# Reshaping a helical minibinder against inosine-5'-monophosphate dehydrogenase

A lone tyrosine marks one end of this site on inosine-5'-monophosphate dehydrogenase from Raineyella. It lies on a long helix where hydrophobic side chains are interspersed with glutamates and arginines.

Target sequence: MKIRDLLRRKGNTVLTLAVTATVADAVNVLRDHGIGCVVVTDPTGAIAGLVSERDISHAFGVVAPETPISDLMTRDVRTCPPDEDVEALAAMMTDQRVRHVPVVENGRLSGLVSIGDVVKAHLDELRSERDHLVAYVQSS

Starting binder, 94 residues: PDLDFLARAMARVLRYAERPERALRVLAERGPEAAMRFVFREFVARRGDQLGDRREELRRFLRELGEVFRREWRKMSPRERRRFLELAGRYLRQ

Folding the sequences together gives this model.
């Protein structure tokens, strides 16, 4: 399975925040859209970092809501192309302890993949395998 | 029975273990339900912190797969079981 296929199933619209956004802005975007991570972009549109619910949770009680997200965002962002294999991406995410990977195609941000998305894709494949096996047994 | 179909299906499921060749040995020695439990434990060890509520869903799917494979396994002669394991091993290595 390719990352492109996973993104099609997810139906993901890529949301971003400016580097000037605050922790409060990030919390609102994550809550309002039901997502666990958002990409941070600079004024040119380039990826500046990632902010996740985990980042915010770890800063709880330490930073004010007005704090710029640039103070707590992950700056060393690993990206992948949409033609990457899902298993190869999952292995890299495990090896490097990366929970979210932006997908970049032709220099443009086209999606965001979480390890949870990978797990869901695997469960969907197992469900499909179960259904095919059950159908085989019943038709035999 | 279509051993090739069953072996391809089994190999696809065994690949979810961190050590698929070890999962194949569990299948050979202890049967399909034990193999599915092994796959579950290895999947959880690899990605357990990301499963959340999906952990029980994974357990259920692997249990159901184990039950279906067990029924087919019980229909197999010893010769058919050896062929099935050989085919599954080939598909894992591809």
């Amino acid at each position: 399975m390719k990352i492109r296929d996973l993104l099609r199933r997810k139906g993901n619209t890529v949301l971003t925040l400016a580097v000037t956004a605050t922790v409060a802005d990030a919390v609102n975007v994550l809550r309002d859209h039901g997502i666990g991570c958002v990409v941070v972009t600079d004024p040119t549109g380039a990826i500046a970092g990632l902010v996740s619910e985990r980042d915010i949770s770890h800063a709880f009680g330490v930073v004010a809501p007005e704090t710029p997200i640039s103070d707590l965002m992950t700056r060393d962002v690993r990206t992948c192309p949409p033609d990457e294999d899902v298993e190869a991406l999952a292995a890299m995410m495990t090896d490097q302890r990366v929970r979210h990977v932006p997908v970049v195609e032709n220099g443009r941000l086209s999606g965001l993949v979480s390890i949870g998305d990978v797990v869901k894709a695997h469960l969907d494949e197992l469900r499909s395998e179960r259904d095919h096996l059950v159908a085989y047994v019943q038709s035999s | 029975p279509d051993l090739d179909f069953l072996a391809r299906a089994m190999a696809r499921v065994l690949r979810y273990a961190e050590r698929p060749e070890r999962a194949l040995r569990v299948l050979a020695e202890r049967g399909p339900e034990a193999a599915m439990r092994f796959v579950f434990r290895e999947f959880v060890a690899r990605r357990g912190d990301q499963l959340g509520d999906r952990r029980e869903e994974l357990r259920r799917f692997l249990r159901e797969l184990g039950e279906v494979f067990r029924r087919e396994w019980r229909k197999m002669s010893p010769r058919e079981r050896r062929r099935f394991l050989e085919l599954a091993g080939r598909y894992l290595r591809q």

All structures and outcomes here were computed, and none was tested experimentally.

The binder lay along the target from Ile115 to Val137, mainly through its first and fourth helices, with help from the third. Each design was made from the best binder so far, called the template, and compared with it.

## Glu64 to Lys and Phe69 to Val

Against the starting template, the predicted outcome for Glu64 to Lys with Phe69 to Val was a loss. On the fourth helix, Glu64 had formed a salt bridge with target Arg130, and Phe69 had touched target Leu133. The variant could not be placed reliably, so charge repulsion and lost packing were only possible causes.

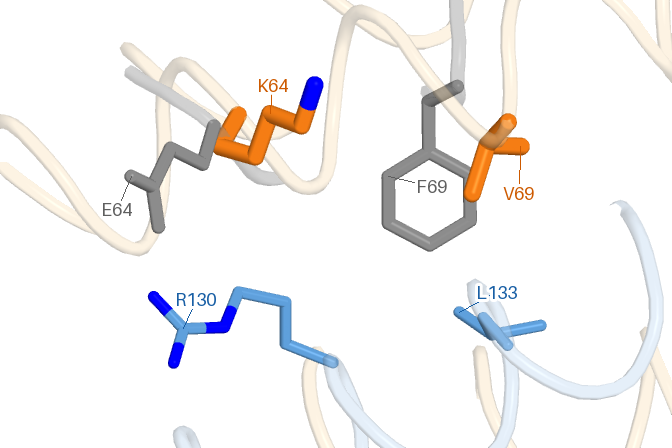
Glu64 to Lys and Phe69 to Val, with old side chains gray, new ones orange, and target Arg130 and Leu133 blue. The close-ups each come from a single predicted structure, whose polar contacts are dashed; the text counts only contacts that most of the models share.

## Phe5 to Trp and Val13 to Trp

The variant carrying Phe5 to Trp and Val13 to Trp was predicted to bind more weakly than the template. From the first helix, Phe5 had covered target Leu133 and Tyr136, while Val13 met target Leu126. No convincing complex emerged, perhaps because one or both indole rings lacked room.

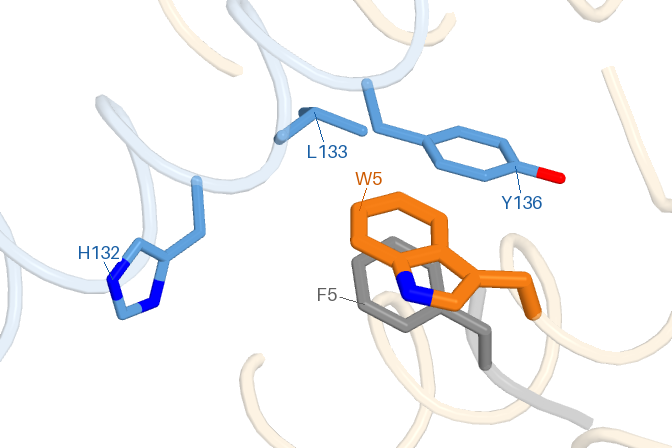
Phe5 to Trp beside target His132, Leu133 and Tyr136.

## Phe5 to Ile and Leu6 to Thr

With Phe5 to Ile and Leu6 to Thr, the binder roughly kept its predicted affinity. Ile5 held target Tyr136 but gave up Leu133, and Thr6 only grazed the tyrosine that Leu6 had rested against. Binder Arg47 also lost its salt bridge to target Glu87, suggesting that these lost contacts were dispensable.

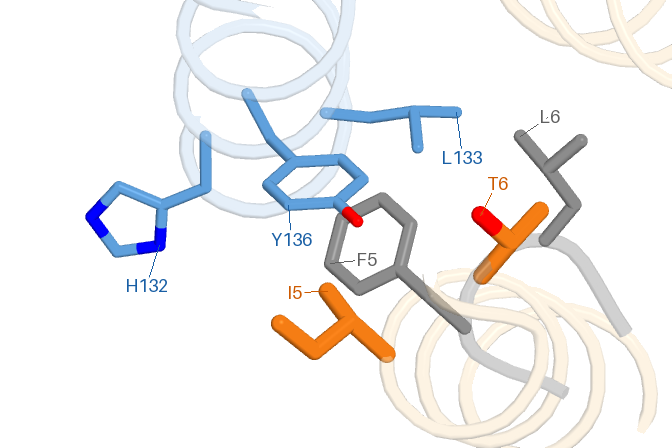
Phe5 to Ile and Leu6 to Thr near target His132, Leu133 and Tyr136.

## Val13 to Phe and Val68 to Met

Val13 to Phe with Val68 to Met left the modelled interaction about as strong as before. Phe13 reached beyond target Leu126 to Glu129 and Arg130. On the fourth helix, Met68 added target Arg130 and Val134 to valine's contact with Leu133. Losses elsewhere, including binder Leu6 against target Tyr136, may have offset the extra packing.

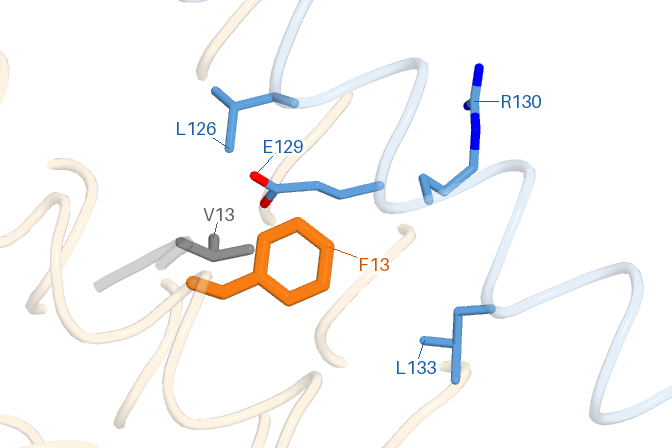
Val13 to Phe among target Leu126, Glu129, Arg130 and Leu133.

## Arg54 to Gln and Leu58 to Ile

After Arg54 to Gln and Leu58 to Ile, both on the fourth helix, the computed grip was essentially unchanged. Gln54 stayed against target Val119 and Leu123 but lost Lys120 and the hydrogen bond to Gly116's backbone. Ile58 met target Leu123 as leucine had, so the surviving hydrophobic packing apparently sufficed.

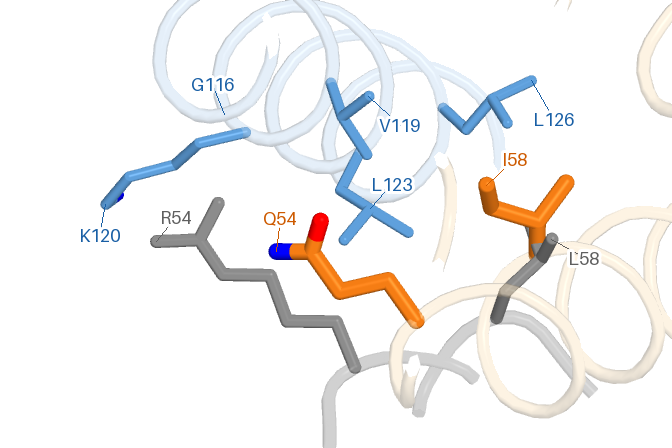
Arg54 to Gln and Leu58 to Ile with target Gly116, Val119, Lys120, Leu123 and Leu126.

## Gln50 to Arg and Glu64 to Asn

The result of Gln50 to Arg with Glu64 to Asn was a loss in predicted binding. Gln50, in a loop, had leaned on target Ile115, and neutral Asn64 could not reproduce the salt bridge to target Arg130. The binding geometry became uncertain, and either mutation could have been responsible.

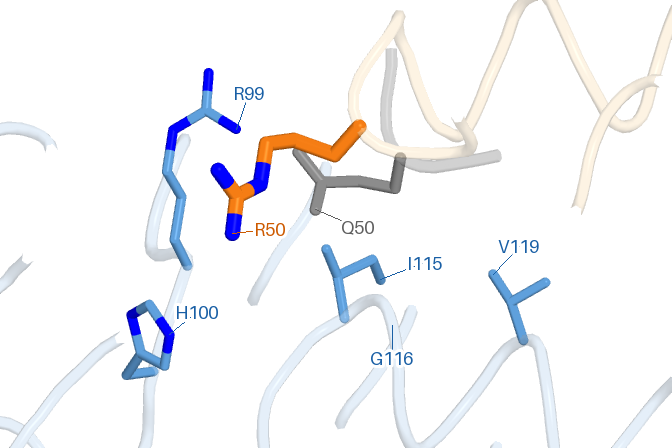
Gln50 to Arg near target Arg99, His100, Ile115, Gly116 and Val119.

## Phe5 to Ala and Tyr16 to Arg

The Phe5 to Ala, Tyr16 to Arg variant and the template were predicted to bind about equally. Tyr16, on the first helix, had contacted target His122 and Leu126 and hydrogen-bonded to Glu125. Arginine instead made a hydrogen bond to His122 and a salt bridge to Glu125, plausibly a fair exchange. Even small Ala5 still reached target Tyr136.

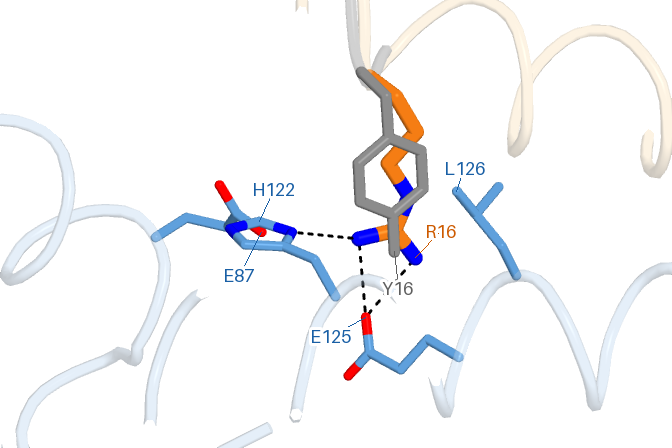
Tyr16 to Arg with target Glu87, His122, Glu125 and Leu126.

## Ala9 to Asn and Glu64 to Trp

With Ala9 to Asn and Glu64 to Trp, the binder lost predicted affinity. Ala9, on the first helix, had only brushed target Glu129, whereas Glu64 had paired with target Arg130. The variant found no dependable placement. Every replacement of Glu64 had now fared worse, hinting that its charge mattered, although it was never mutated alone.

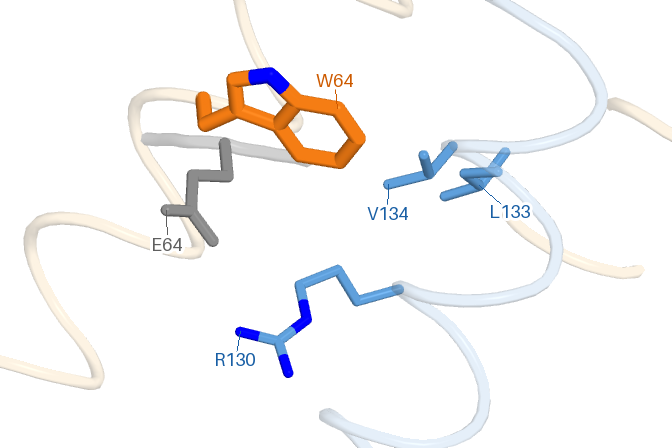
Glu64 to Trp beside target Arg130, Leu133 and Val134.

## Arg46 to Asn and Leu51 to Ala

Arg46 to Asn with Leu51 to Ala weakened the modelled interaction. Arg46, on the third helix, had made no consistent target contact, and loop residue Leu51 had only skimmed target Val119. Those contacts did not explain the loss, and the new complex was too uncertain to interpret.

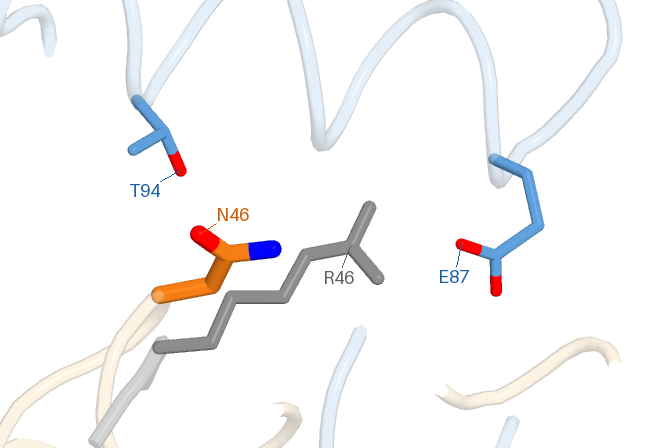
Arg46 to Asn near target Glu87 and Thr94.

## Asp2 to Met and Leu65 to Glu

The expected grip after Asp2 to Met and Leu65 to Glu was looser than before. Near the binder's amino terminus, Asp2 had made a backbone hydrogen bond with target Tyr136, while Leu65 on the fourth helix had lain against target Arg130. No clear arrangement emerged; a partly buried carboxylate at 65 may have been costly despite the nearby arginine.

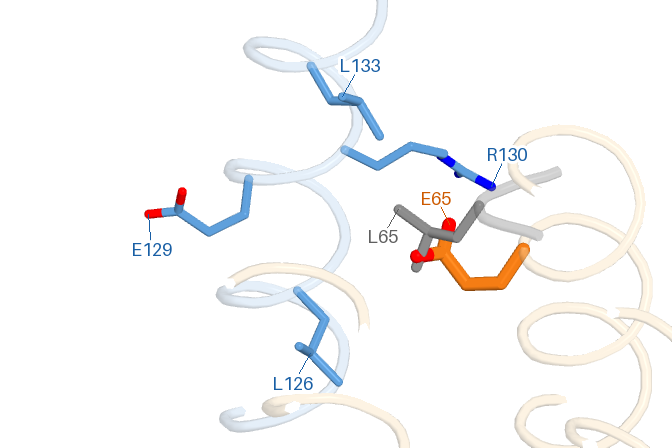
Leu65 to Glu among target Leu126, Glu129, Arg130 and Leu133.

## Arg12 to Glu

For Arg12 to Glu alone, the predicted binding outcome was a loss. Arg12 had extended from the first helix to form a salt bridge with target Glu129. Although the variant's position was unresolved, the likely explanation was that reversing the charge turned attraction into repulsion.

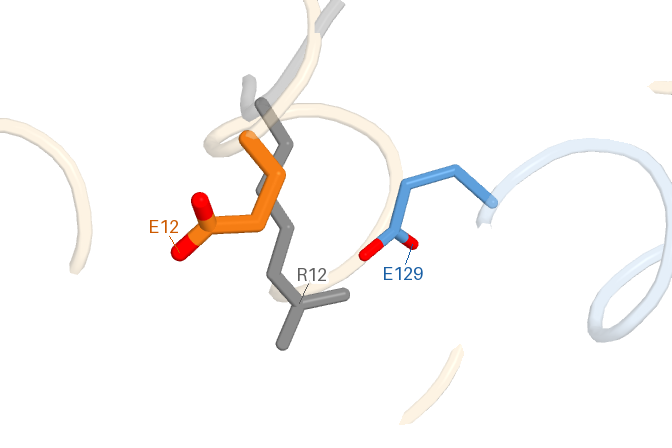
Arg12 to Glu opposite target Glu129.

## Tyr16 to Val

The Tyr16 to Val variant was computed to bind about as well as the template. Valine kept target Leu126 but lost His122 and the hydrogen bond to Glu125. Neighbours may have compensated, since binder Phe43 picked up target Val119, and binder Phe61 and Leu62 closed on target Leu126.

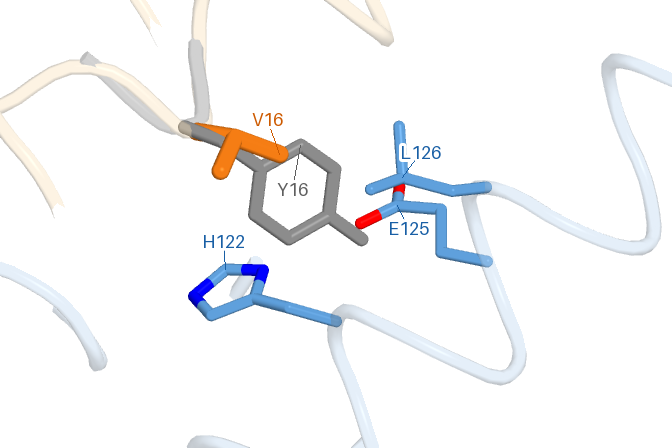
Tyr16 to Val, with the old binder laid onto the new pose, beside target His122, Glu125 and Leu126.

## Asp2 to Thr and Tyr16 to Trp

The binder with Asp2 to Thr and Tyr16 to Trp largely retained its predicted affinity. Thr2 scarcely reached target Tyr136, and Trp16 lay across target His122, Glu125 and Leu126 without tyrosine's hydrogen bond. Neither position's original hydrogen bond seemed essential. The starting binder was still the template.

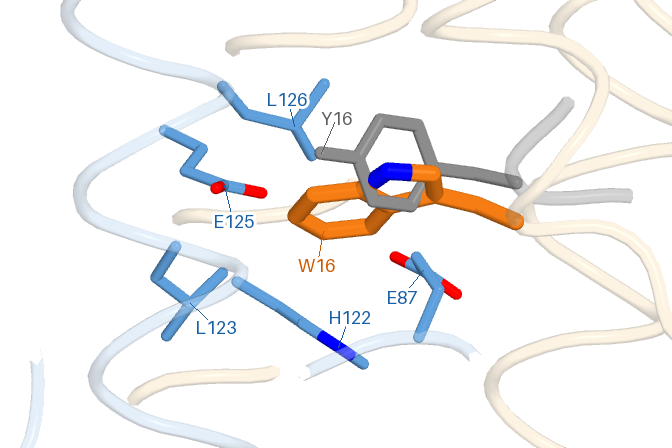
Tyr16 to Trp with target Glu87, His122, Leu123, Glu125 and Leu126.

## Phe43 to Thr and Phe69 to Asp

Together, Phe43 to Thr and Phe69 to Asp weakened the predicted interaction. Phe43, on the third helix, had met target His122, and Phe69 had met target Leu133. The variant had no well-defined binding mode. Replacing rings with small polar groups probably cost hydrophobic packing, but the two effects could not be separated.

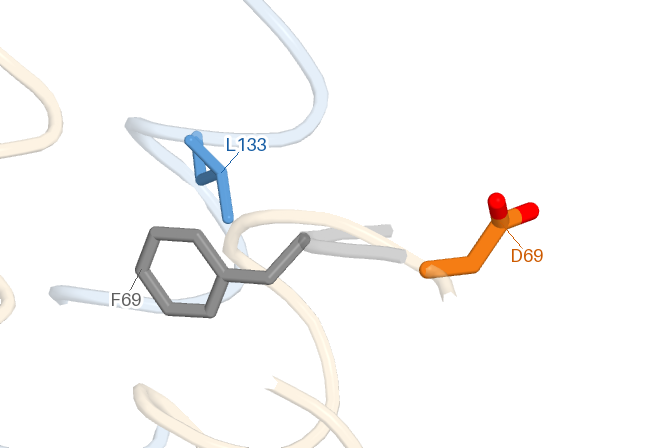
Phe69 to Asp beside target Leu133, with the variant laid onto the earlier design's pose.

## Ala9 to Arg

With Ala9 to Arg, the modelled grip was tighter than before. Where alanine had hardly reached target Glu129, arginine formed a salt bridge with it, hydrogen-bonded to target His132 and lay against Leu133. A long aliphatic stem with a charged tip apparently suited this mixed surface, outweighing losses such as binder Arg47's bridge to target Glu87. This design became the template.

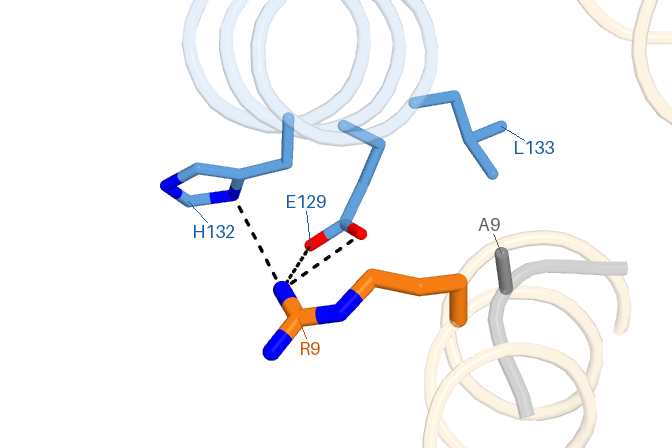
Ala9 to Arg among target Glu129, His132 and Leu133.

## Gln50 to Ala and Phe61 to Ile

Against the new template, the predicted outcome for Gln50 to Ala with Phe61 to Ile was a large gain. Ala50 still touched target Ile115, and Ile61, on the fourth helix, kept target Leu126 and Arg127 while releasing Arg130.

The new contacts appeared elsewhere: binder Arg47 and Leu51 met target Val119, and binder Glu57 met target Leu123. Smaller side chains may have let the surfaces settle closer, though neither mutation could be credited alone. Both were carried forward.

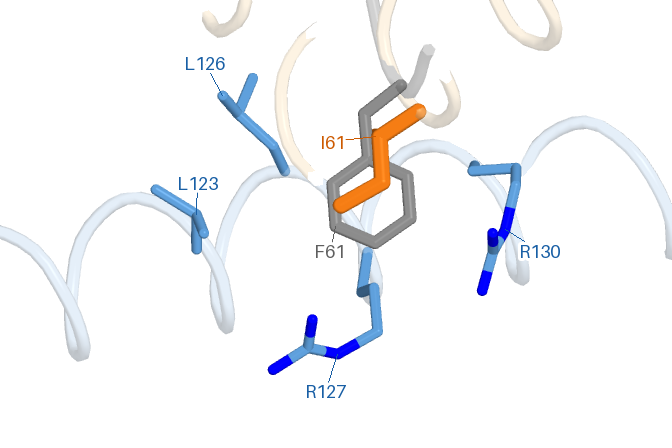
Phe61 to Ile with target Leu123, Leu126, Arg127 and Arg130.

## Phe5 to Val and Arg47 to Phe

The variant with Phe5 to Val and Arg47 to Phe was predicted to bind more tightly than the template. Val5 simply preserved the contact with target Tyr136. On the third helix, Arg47 had touched only target Val119, whereas Phe47 nestled among target Ala90, Thr94, Ile115, Val118, Val119 and His122.

This largely nonpolar pocket plausibly preferred a ring to a charge, although binder Pro1 also gained contacts with target Tyr136, Val137 and Ser140. Both mutations entered the template.

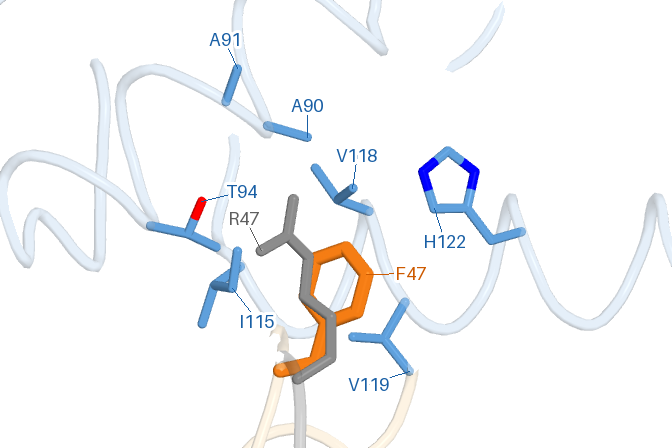
Arg47 to Phe among target Ala90, Ala91, Thr94, Ile115, Val118, Val119 and His122.

## Phe47 to Asn

The Phe47 to Asn variant lost predicted affinity. Small, polar asparagine retained only target Val119 from the pocket that phenylalanine had filled. As a single mutation, it supported the inference that the ring's packing mattered, and the template kept Phe47.

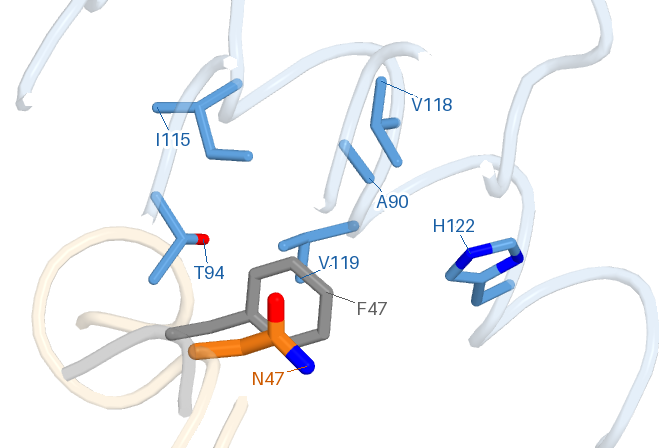
Phe47 to Asn with target Ala90, Thr94, Ile115, Val118, Val119 and His122.

## What the target wants from a binder

The best design combined Phe5 to Val, Ala9 to Arg, Arg47 to Phe, Gln50 to Ala and Phe61 to Ile. It was predicted to bind far better than the start, with a confidently modelled interface.

Final binder: PDLDVLARRMARVLRYAERPERALRVLAERGPEAAMRFVFREFVARFGDALGDRREELRRILRELGEVFRREWRKMSPRERRRFLELAGRYLRQ

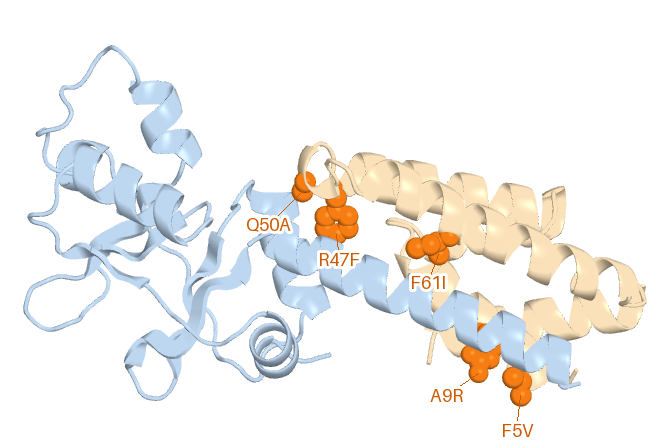
The final complex, with the target pale blue, the binder pale orange and side chains differing from the start as orange spheres.

The predictions favored a large hydrophobic side chain at binder position 47, filling the pocket between target Ala90 and Val119. They also favored arginines at 9 and 12 around target Glu129 and, as a pair, smaller nonpolar residues at 50 and 61. More tentatively, since the evidence came from double mutations, they supported an acid at 64 facing target Arg130 and hydrophobic residues at 43, 65 and 69.

Binder positions 5 and 16 tolerated varied side chains, and extra contacts alone did not ensure a gain. The changes to avoid were an acid at 12, a small polar residue at 47, paired tryptophans at 5 and 13, and probably new charges in place of the hydrophobic residues lining target Leu133.